The starting design was a 91-residue minibinder that rested two of its helices, a loop and a small part of another helix against a mostly helical face of its target, a DUF1871 domain-containing protein from Bacillales. All structures and binding outcomes described here were computed, and none was measured in an experiment.

Target sequence: MEGSKMLNEKLREVINKWDPLGLGPGAYEVEVVDIIQAVHEIDDLKYLAKRIQFIYEFSFEESIPLPECQKVARRMLLLKETSPYAV

Starting design: GDEEVVRKVMEVLKTGDPEILYEVFKENDKDVGLFSNPERGRAKALKQIEILKGKESVDEKIDIIVRKLRMLGMDEEEAERIRKRLYALRQ

A model of the two together, with the target as the first chain:
């Protein structure tokens, strides 16, 4: 519970810092929530990266290159795997 | 069916009502589950209304909504029927 909140705070920081469309950290609040949920539901790197790409495409009609989505997905999966509450 | 989606989208275009857009997206979210949580779904619909307000062309607004229905799982033939109906009715 407390560890899951800390994980979500770290995930939010990663997503906001990523800023893939150059819009500033406040522009993605809807997407941040969807991505955090996706990180909790998906363990596969490829599927998570495609889900992230889909979330931004739905919101902004911009297709972020899949390799960029894979980089951020890998970082977030590492955070999930190393969280004290990931097990 | 097609008729209900067309009617609701026309109402969205006329009123800008995010609740109606949320209903359209939720009811047509067959494959993705992006709208399964009501509070998150309404937040996404509200964001989409704000994006639509920034478009000057009704045709562009129609194209955006139809593309998003396609992303949520609507097949291409149904989406094109809806697009054509919306173009006709907006005239």
């Amino acid at each position: 519970m407390e560890g899951s909140k800390m994980l979500n705070e770290k995930l939010r920081e990663v997503i906001n810092k990523w800023d893939p469309l150059g819009l500033g950290p406040g522009a993605y609040e809807v997407e941040v929530v969807d991505i955090i949920q996706a990180v909790h539901e998906i363990d596969d790197l490829k599927y998570l990266a495609k889900r992230i790409q889909f979330i931004y495409e739905f919101s902004f009609e911009e297709s972020i290159p899949l390799p960029e989505c894979q980089k951020v997905a890998r970082r977030m999966l590492l955070l999930k795997e190393t969280s004290p509450y990931a097990v | 069916g097609d008729e209900e989606v067309v009617r609701k989208v026309m109402e969205v275009l006329k009123t800008g009502d995010p609740e109606i857009l949320y209903e359209v997206f939720k009811e047509n979210d067959k494959d993705v589950g992006l709208f399964s949580n009501p509070e998150r779904g309404r937040a996404k619909a509200l964001k989409q209304i704000e994006i639509l307000k920034g478009k000057e062309s009704v045709d562009e607004k129609i194209d955006i909504i139809v593309r998003k229905l396609r992303m949520l799982g609507m097949d291409e033939e149904e989406a094109e029927r809806i697009r054509k109906r919306l173009y006709a009715l907006r005239q």

The binder's F25 in helix 2, L34 and F35 in the loop, and K68, M71 and L72 in helix 4 gathered around the target's F58. Beside them, binder V32 met target R51 and F54, while binder I64, R67 and K68 reached target E61. Helix 3 made more polar contacts: its R40 and K44 formed salt bridges with target D34, its K47 paired with target E31, and its Q48 hydrogen-bonded to the backbone of target S59. Each trial altered the working design, meaning the best one so far, and was judged against it.

Trial 1 made the swap K68M in helix 4, and the variant was predicted to bind far more weakly. Lysine had lain against target F58 and E61 and donated a hydrogen bond to the F58 backbone. Methionine has a similar reach but no charged amino group, which may have mattered. The variant could not be placed reliably on the target, so its contacts remained unknown.

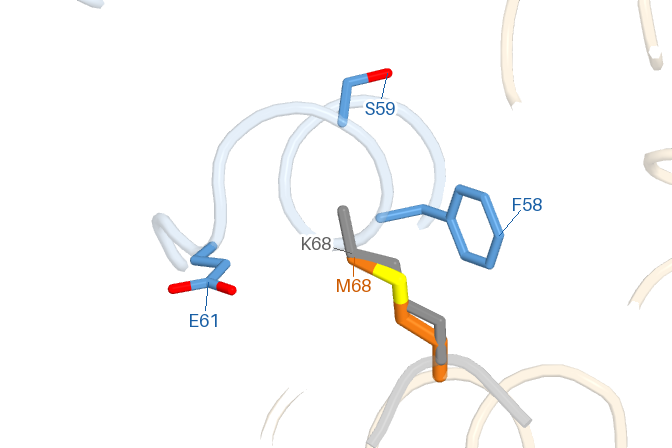
K68M is shown near target F58, S59 and E61, with the old side chain gray, the new one orange and the target's residues blue. Only one of the repeated predictions is pictured each time, with dashes for its possible hydrogen bonds; the text follows the consensus of the predictions, so the two can differ.

In trial 2, R67E in helix 4 sent computed binding down. Arginine had formed a salt bridge with target E61, whereas glutamate found no lasting partner. Binder R40 also lost touch with target Q37, and binder Q48 lost its backbone hydrogen bond. A negative charge was probably unwelcome so close to an acidic part of the target.

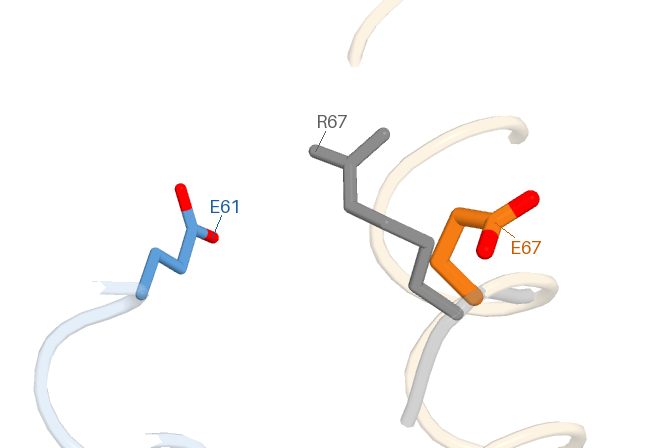
R67E is shown beside target E61.

Trial 3 introduced R40H in helix 3, and the result was superior by the score. Arginine had touched target V33 and Q37 and paired with D34. Histidine lay against target V30 and V33 and hydrogen-bonded to both D34 and the V30 backbone, while binder L34 gained contact with target F54. The compact ring seemed to suit a site where nonpolar surface and hydrogen-bond partners sat side by side. R40H entered the working design.

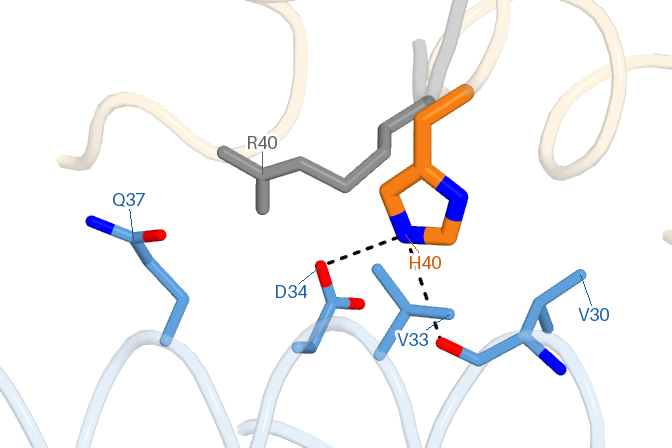
R40H is shown with target V30, V33, D34 and Q37.

With Q48F in helix 3, trial 4 was inferior by the score. Glutamine's hydrogen bond to the backbone of target S59 disappeared, and phenylalanine made no persistent contact in return. Binder K68 gained contacts, but binder F25 came away from target F58. The likely cost was trading a polar bond for a ring with nothing to rest on.

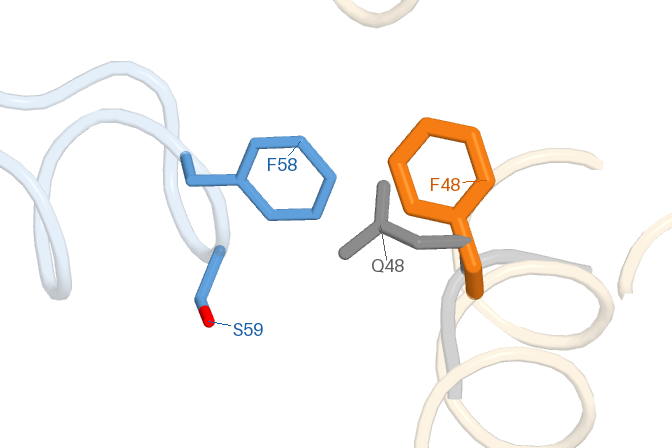
Q48F is shown near target F58 and S59.

Trial 5 tested K68A, and computed binding fell. Alanine still touched target F58 but could supply neither lysine's hydrogen bond to that backbone nor the salt bridge to target E61 present in the working design. Binder Q48 shifted its hydrogen bond from the backbone of target S59 to that of F58. Together with trial 1, this suggested that the position needed lysine's charged tip as well as nonpolar contact.

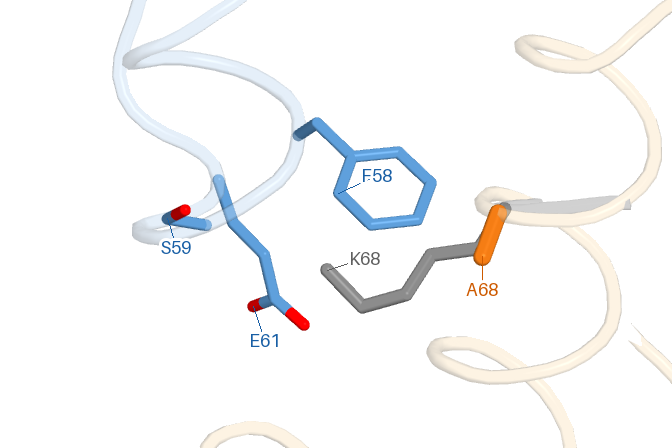
K68A is shown with target F58, S59 and E61.

Trial 6 combined L34Y in the loop with Q48N in helix 3, and computed binding stayed about level. Tyrosine kept leucine's contacts with target F54 and F58, reached I55 and hydrogen-bonded to target D34. The shorter asparagine lost glutamine's bond to target S59 and only grazed F58, and the backbone of binder V32 let go of target R51. A gain may have offset a loss, but the two swaps could not be judged separately. Neither was kept.

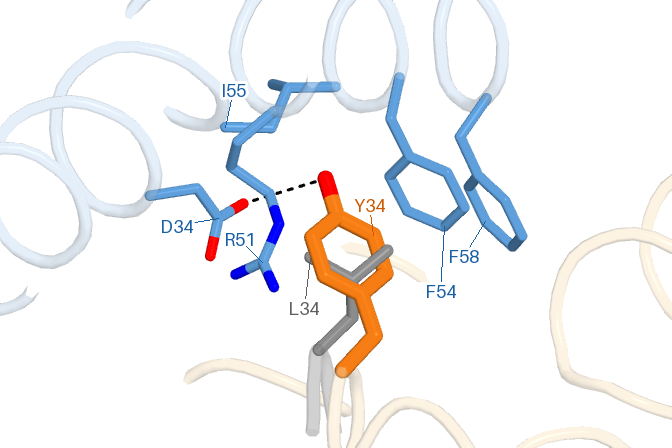
L34Y is shown among target D34, R51, F54, I55 and F58.

The M71I variant of trial 7, altered in helix 4, was far inferior by the score. Methionine had spanned target F54, E57 and F58, while isoleucine reached only the two rings. Nearby, binder K68 touched target E61 but no longer formed a salt bridge with it. A side chain branched close to the backbone may have fitted poorly here, although these modest changes did not fully explain so large a drop.

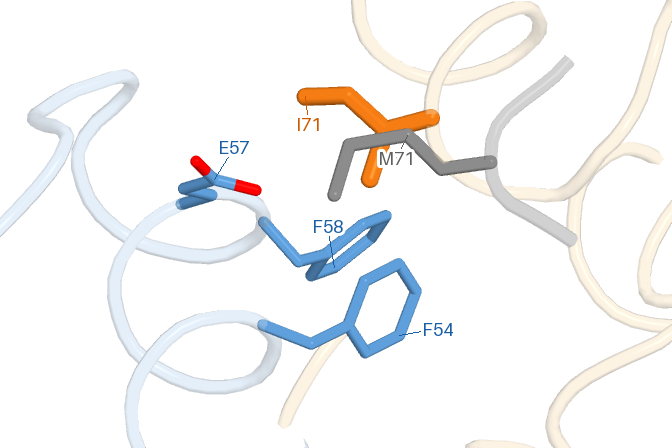
M71I is shown against target F54, E57 and F58.

Trial 8 tried M71R, which was predicted to bind more weakly. Arginine preserved methionine's contacts and added salt bridges to target E57 and E61, while binder V32 lost its backbone hydrogen bond to target R51. The contacts alone gave little reason for a decline. Possibly the cost of stripping water from a charge beside two aromatic rings outweighed the new pairings.

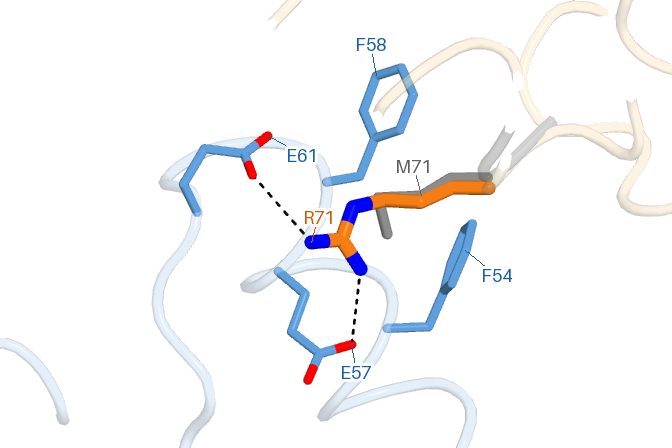
M71R is shown with target F54, E57, F58 and E61.

Trial 9 paired H40R in helix 3 with L72I in helix 4, and computed binding went down. The restored arginine regained its salt bridge with target D34 and its contact with Q37, but gave up histidine's hold on target V30. Isoleucine touched target F58 as leucine had. Given trial 3, the reversal probably contributed, and the effect of L72I alone stayed unknown.

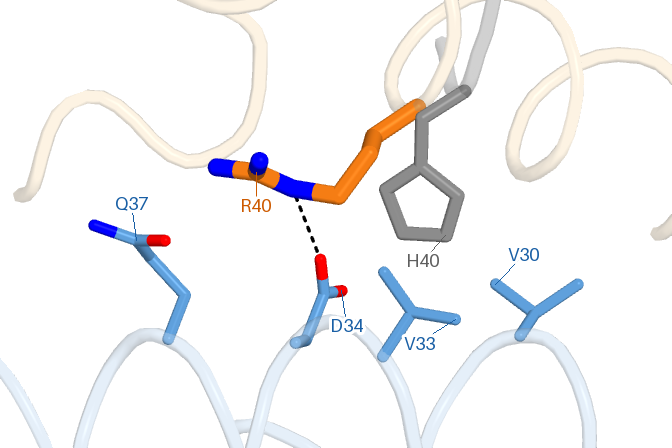
H40R is shown near target V30, V33, D34 and Q37.

In trial 10, K47V in helix 3 weakened predicted binding. Lysine had hydrogen-bonded to the backbone of target A27, lain along V30 and F60, and formed a salt bridge with E31. Valine retained only the V30 contact, apparently lacking both the length and the charge that the site used.

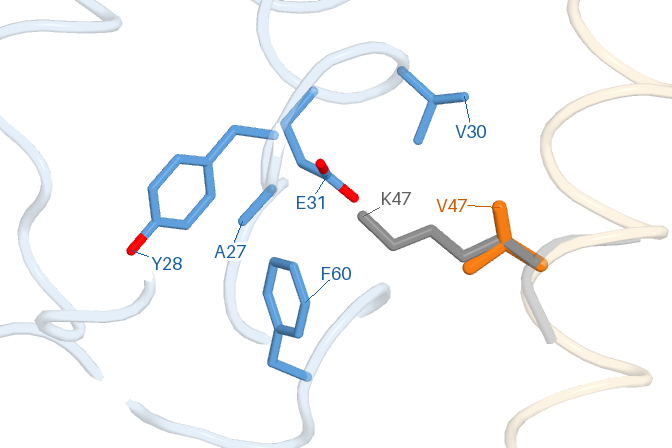
K47V is shown with target A27, Y28, V30, E31 and F60.

M71V, in trial 11, was inferior by the score. Valine touched target E57 and F58 but fell short of F54. Binder L34 also lost target F54, binder V32 lost its bond to target R51, and binder K47 lost target F60. Taken together, the swaps at position 71 pointed to a preference for methionine's long, flexible, uncharged chain.

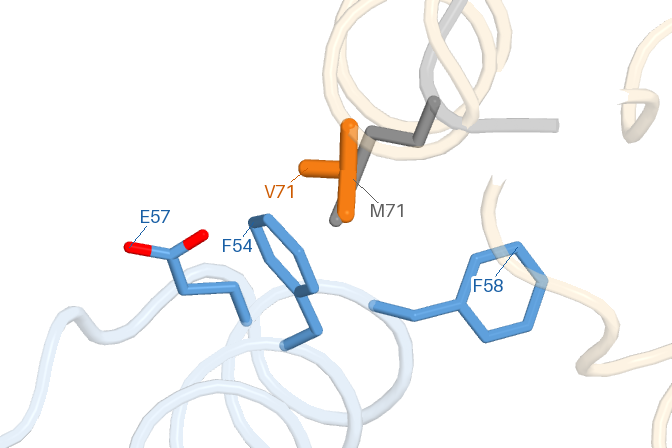
M71V is shown beside target F54, E57 and F58.

Trial 12 made the loop swap L34F, and computed binding went up. Leucine had touched target F54 and F58, and phenylalanine extended that contact to target D34 and I55. Binder I64 gained contact with target E61, although binder V32 lost its bond to target R51. The broader ring probably covered this largely nonpolar patch more fully. L34F joined R40H in the working design.

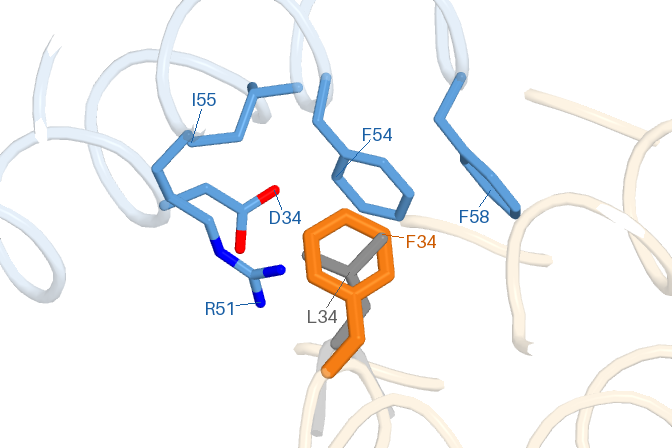
L34F is shown among target D34, R51, F54, I55 and F58.

Trial 13 brought together V32F in the loop and I51K in helix 3, and the variant was predicted to bind more tightly. Valine had by then no stable contact, whereas phenylalanine lay against target R51 and F54. Isoleucine had only brushed target S59, and lysine lightly brushed S59, F60 and E61. Binder R67 gave up its salt bridge with target E61 and leaned against E57. Either the added ring or a positive charge near the acidic patch could have helped, and both swaps were carried forward.

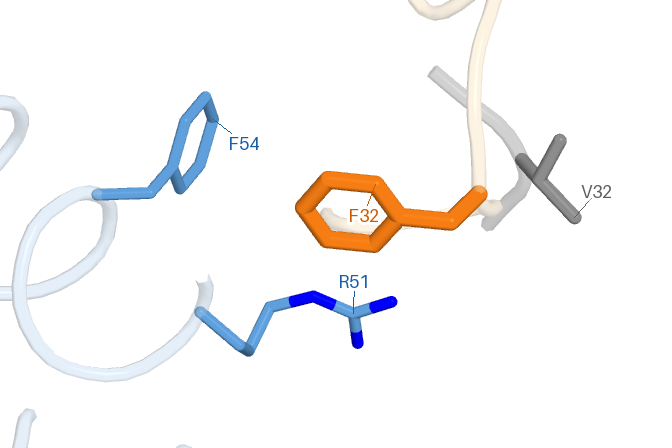
V32F is shown next to target R51 and F54.

In trial 14, F32M left computed binding essentially unchanged. Methionine rested on target R51 and F54 just as phenylalanine had, suggesting that a large nonpolar side chain could serve here without being aromatic. The working design retained F32.

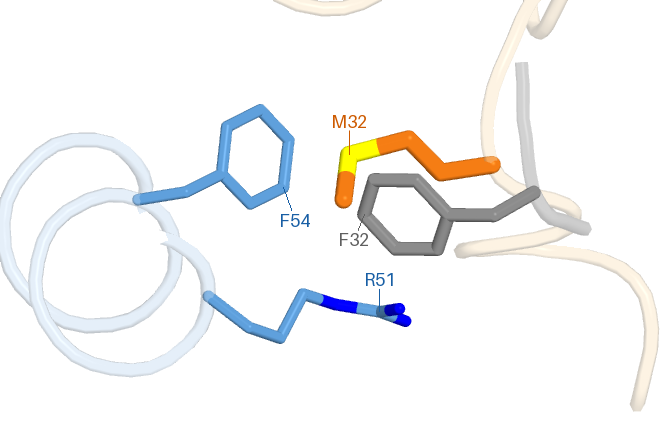
F32M is shown with target R51 and F54.

Trial 15 combined F35L in the loop with R67V in helix 4, giving a variant predicted to bind more weakly. Leucine lost phenylalanine's contact with target F58, and valine lost arginine's contact and salt bridge with target E57. Binder F32 also slipped off target F54, and binder F34 off target I55. The loop appeared to have loosened, but this trial alone could not assign the loss to either swap.

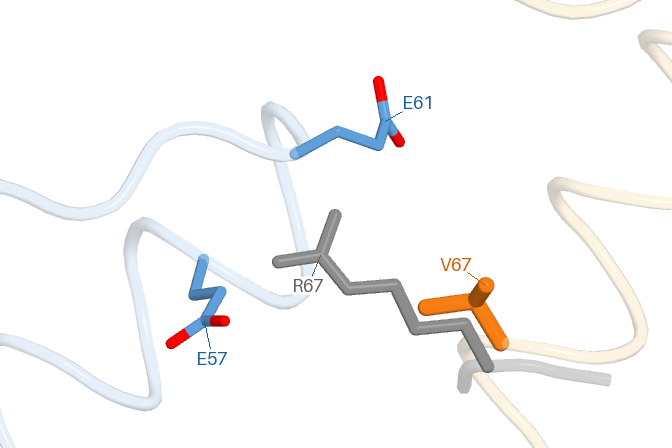
R67V is shown near target E57 and E61.

Trial 16 tested R67N alone, and it was about equal by the score. Asparagine made no lasting contact, so the salt bridge to target E57 vanished, while binder K51 gained a hydrogen bond to the backbone of target S59. That bridge thus seemed dispensable or replaceable, which cast suspicion on F35L in trial 15 without proving the case. The swap was not adopted.

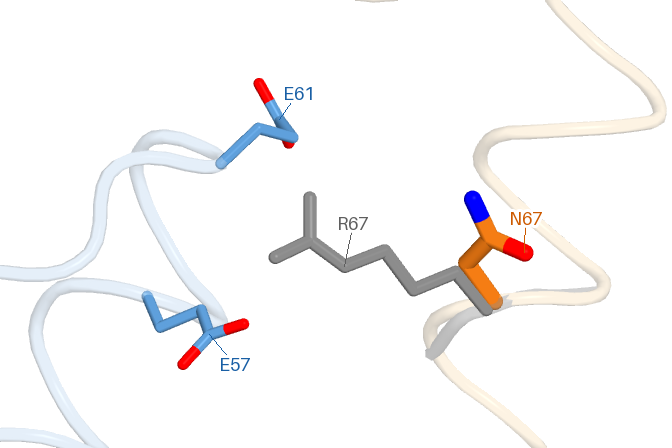
R67N is shown beside target E57 and E61.

The best design overall was the one from trial 13, carrying V32F, L34F, R40H and I51K. It was predicted to bind far more tightly than the starting design, and its interface was modelled with confidence.

Final design: GDEEVVRKVMEVLKTGDPEILYEVFKENDKDFGFFSNPEHGRAKALKQIEKLKGKESVDEKIDIIVRKLRMLGMDEEEAERIRKRLYALRQ

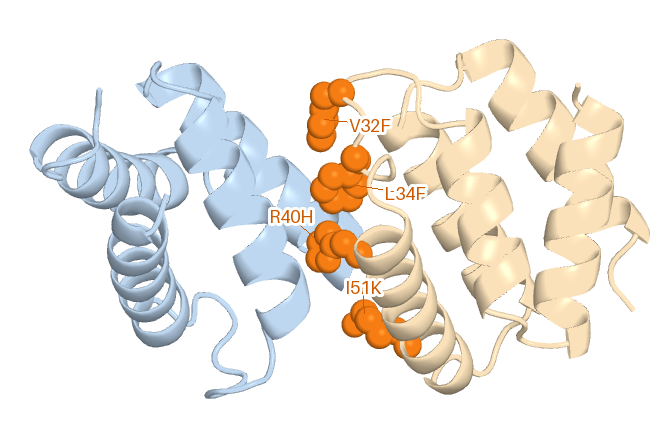
The whole final complex is shown with the target pale blue, the binder pale orange and the side chains that differ from the start as orange spheres.

The predictions for this target favored broad nonpolar cover over its F54, I55 and F58. Binder F25, F34, F35, M71 and L72 enclosed target F58, with phenylalanine preferred to leucine at position 34, and either phenylalanine or methionine at position 32 extended the cover toward target R51. Position 71 did best with methionine, and fared worse with branched or charged replacements even when they added salt bridges.

Around that core, the predictions favored polar side chains that both lay against the target and bonded to it: histidine at binder position 40 by target V30, V33 and D34, and lysines at positions 47 and 68, each reaching an acidic side chain and the target's backbone. Binder Q48 supplied another backbone bond, and binder K44 paired with target D34 but was never varied. Position 67 accepted arginine or neutral asparagine. The changes to avoid, by these predictions, were a negative charge at position 67, a bulky ring at position 48, and nonpolar replacements for the binder's K47 and K68.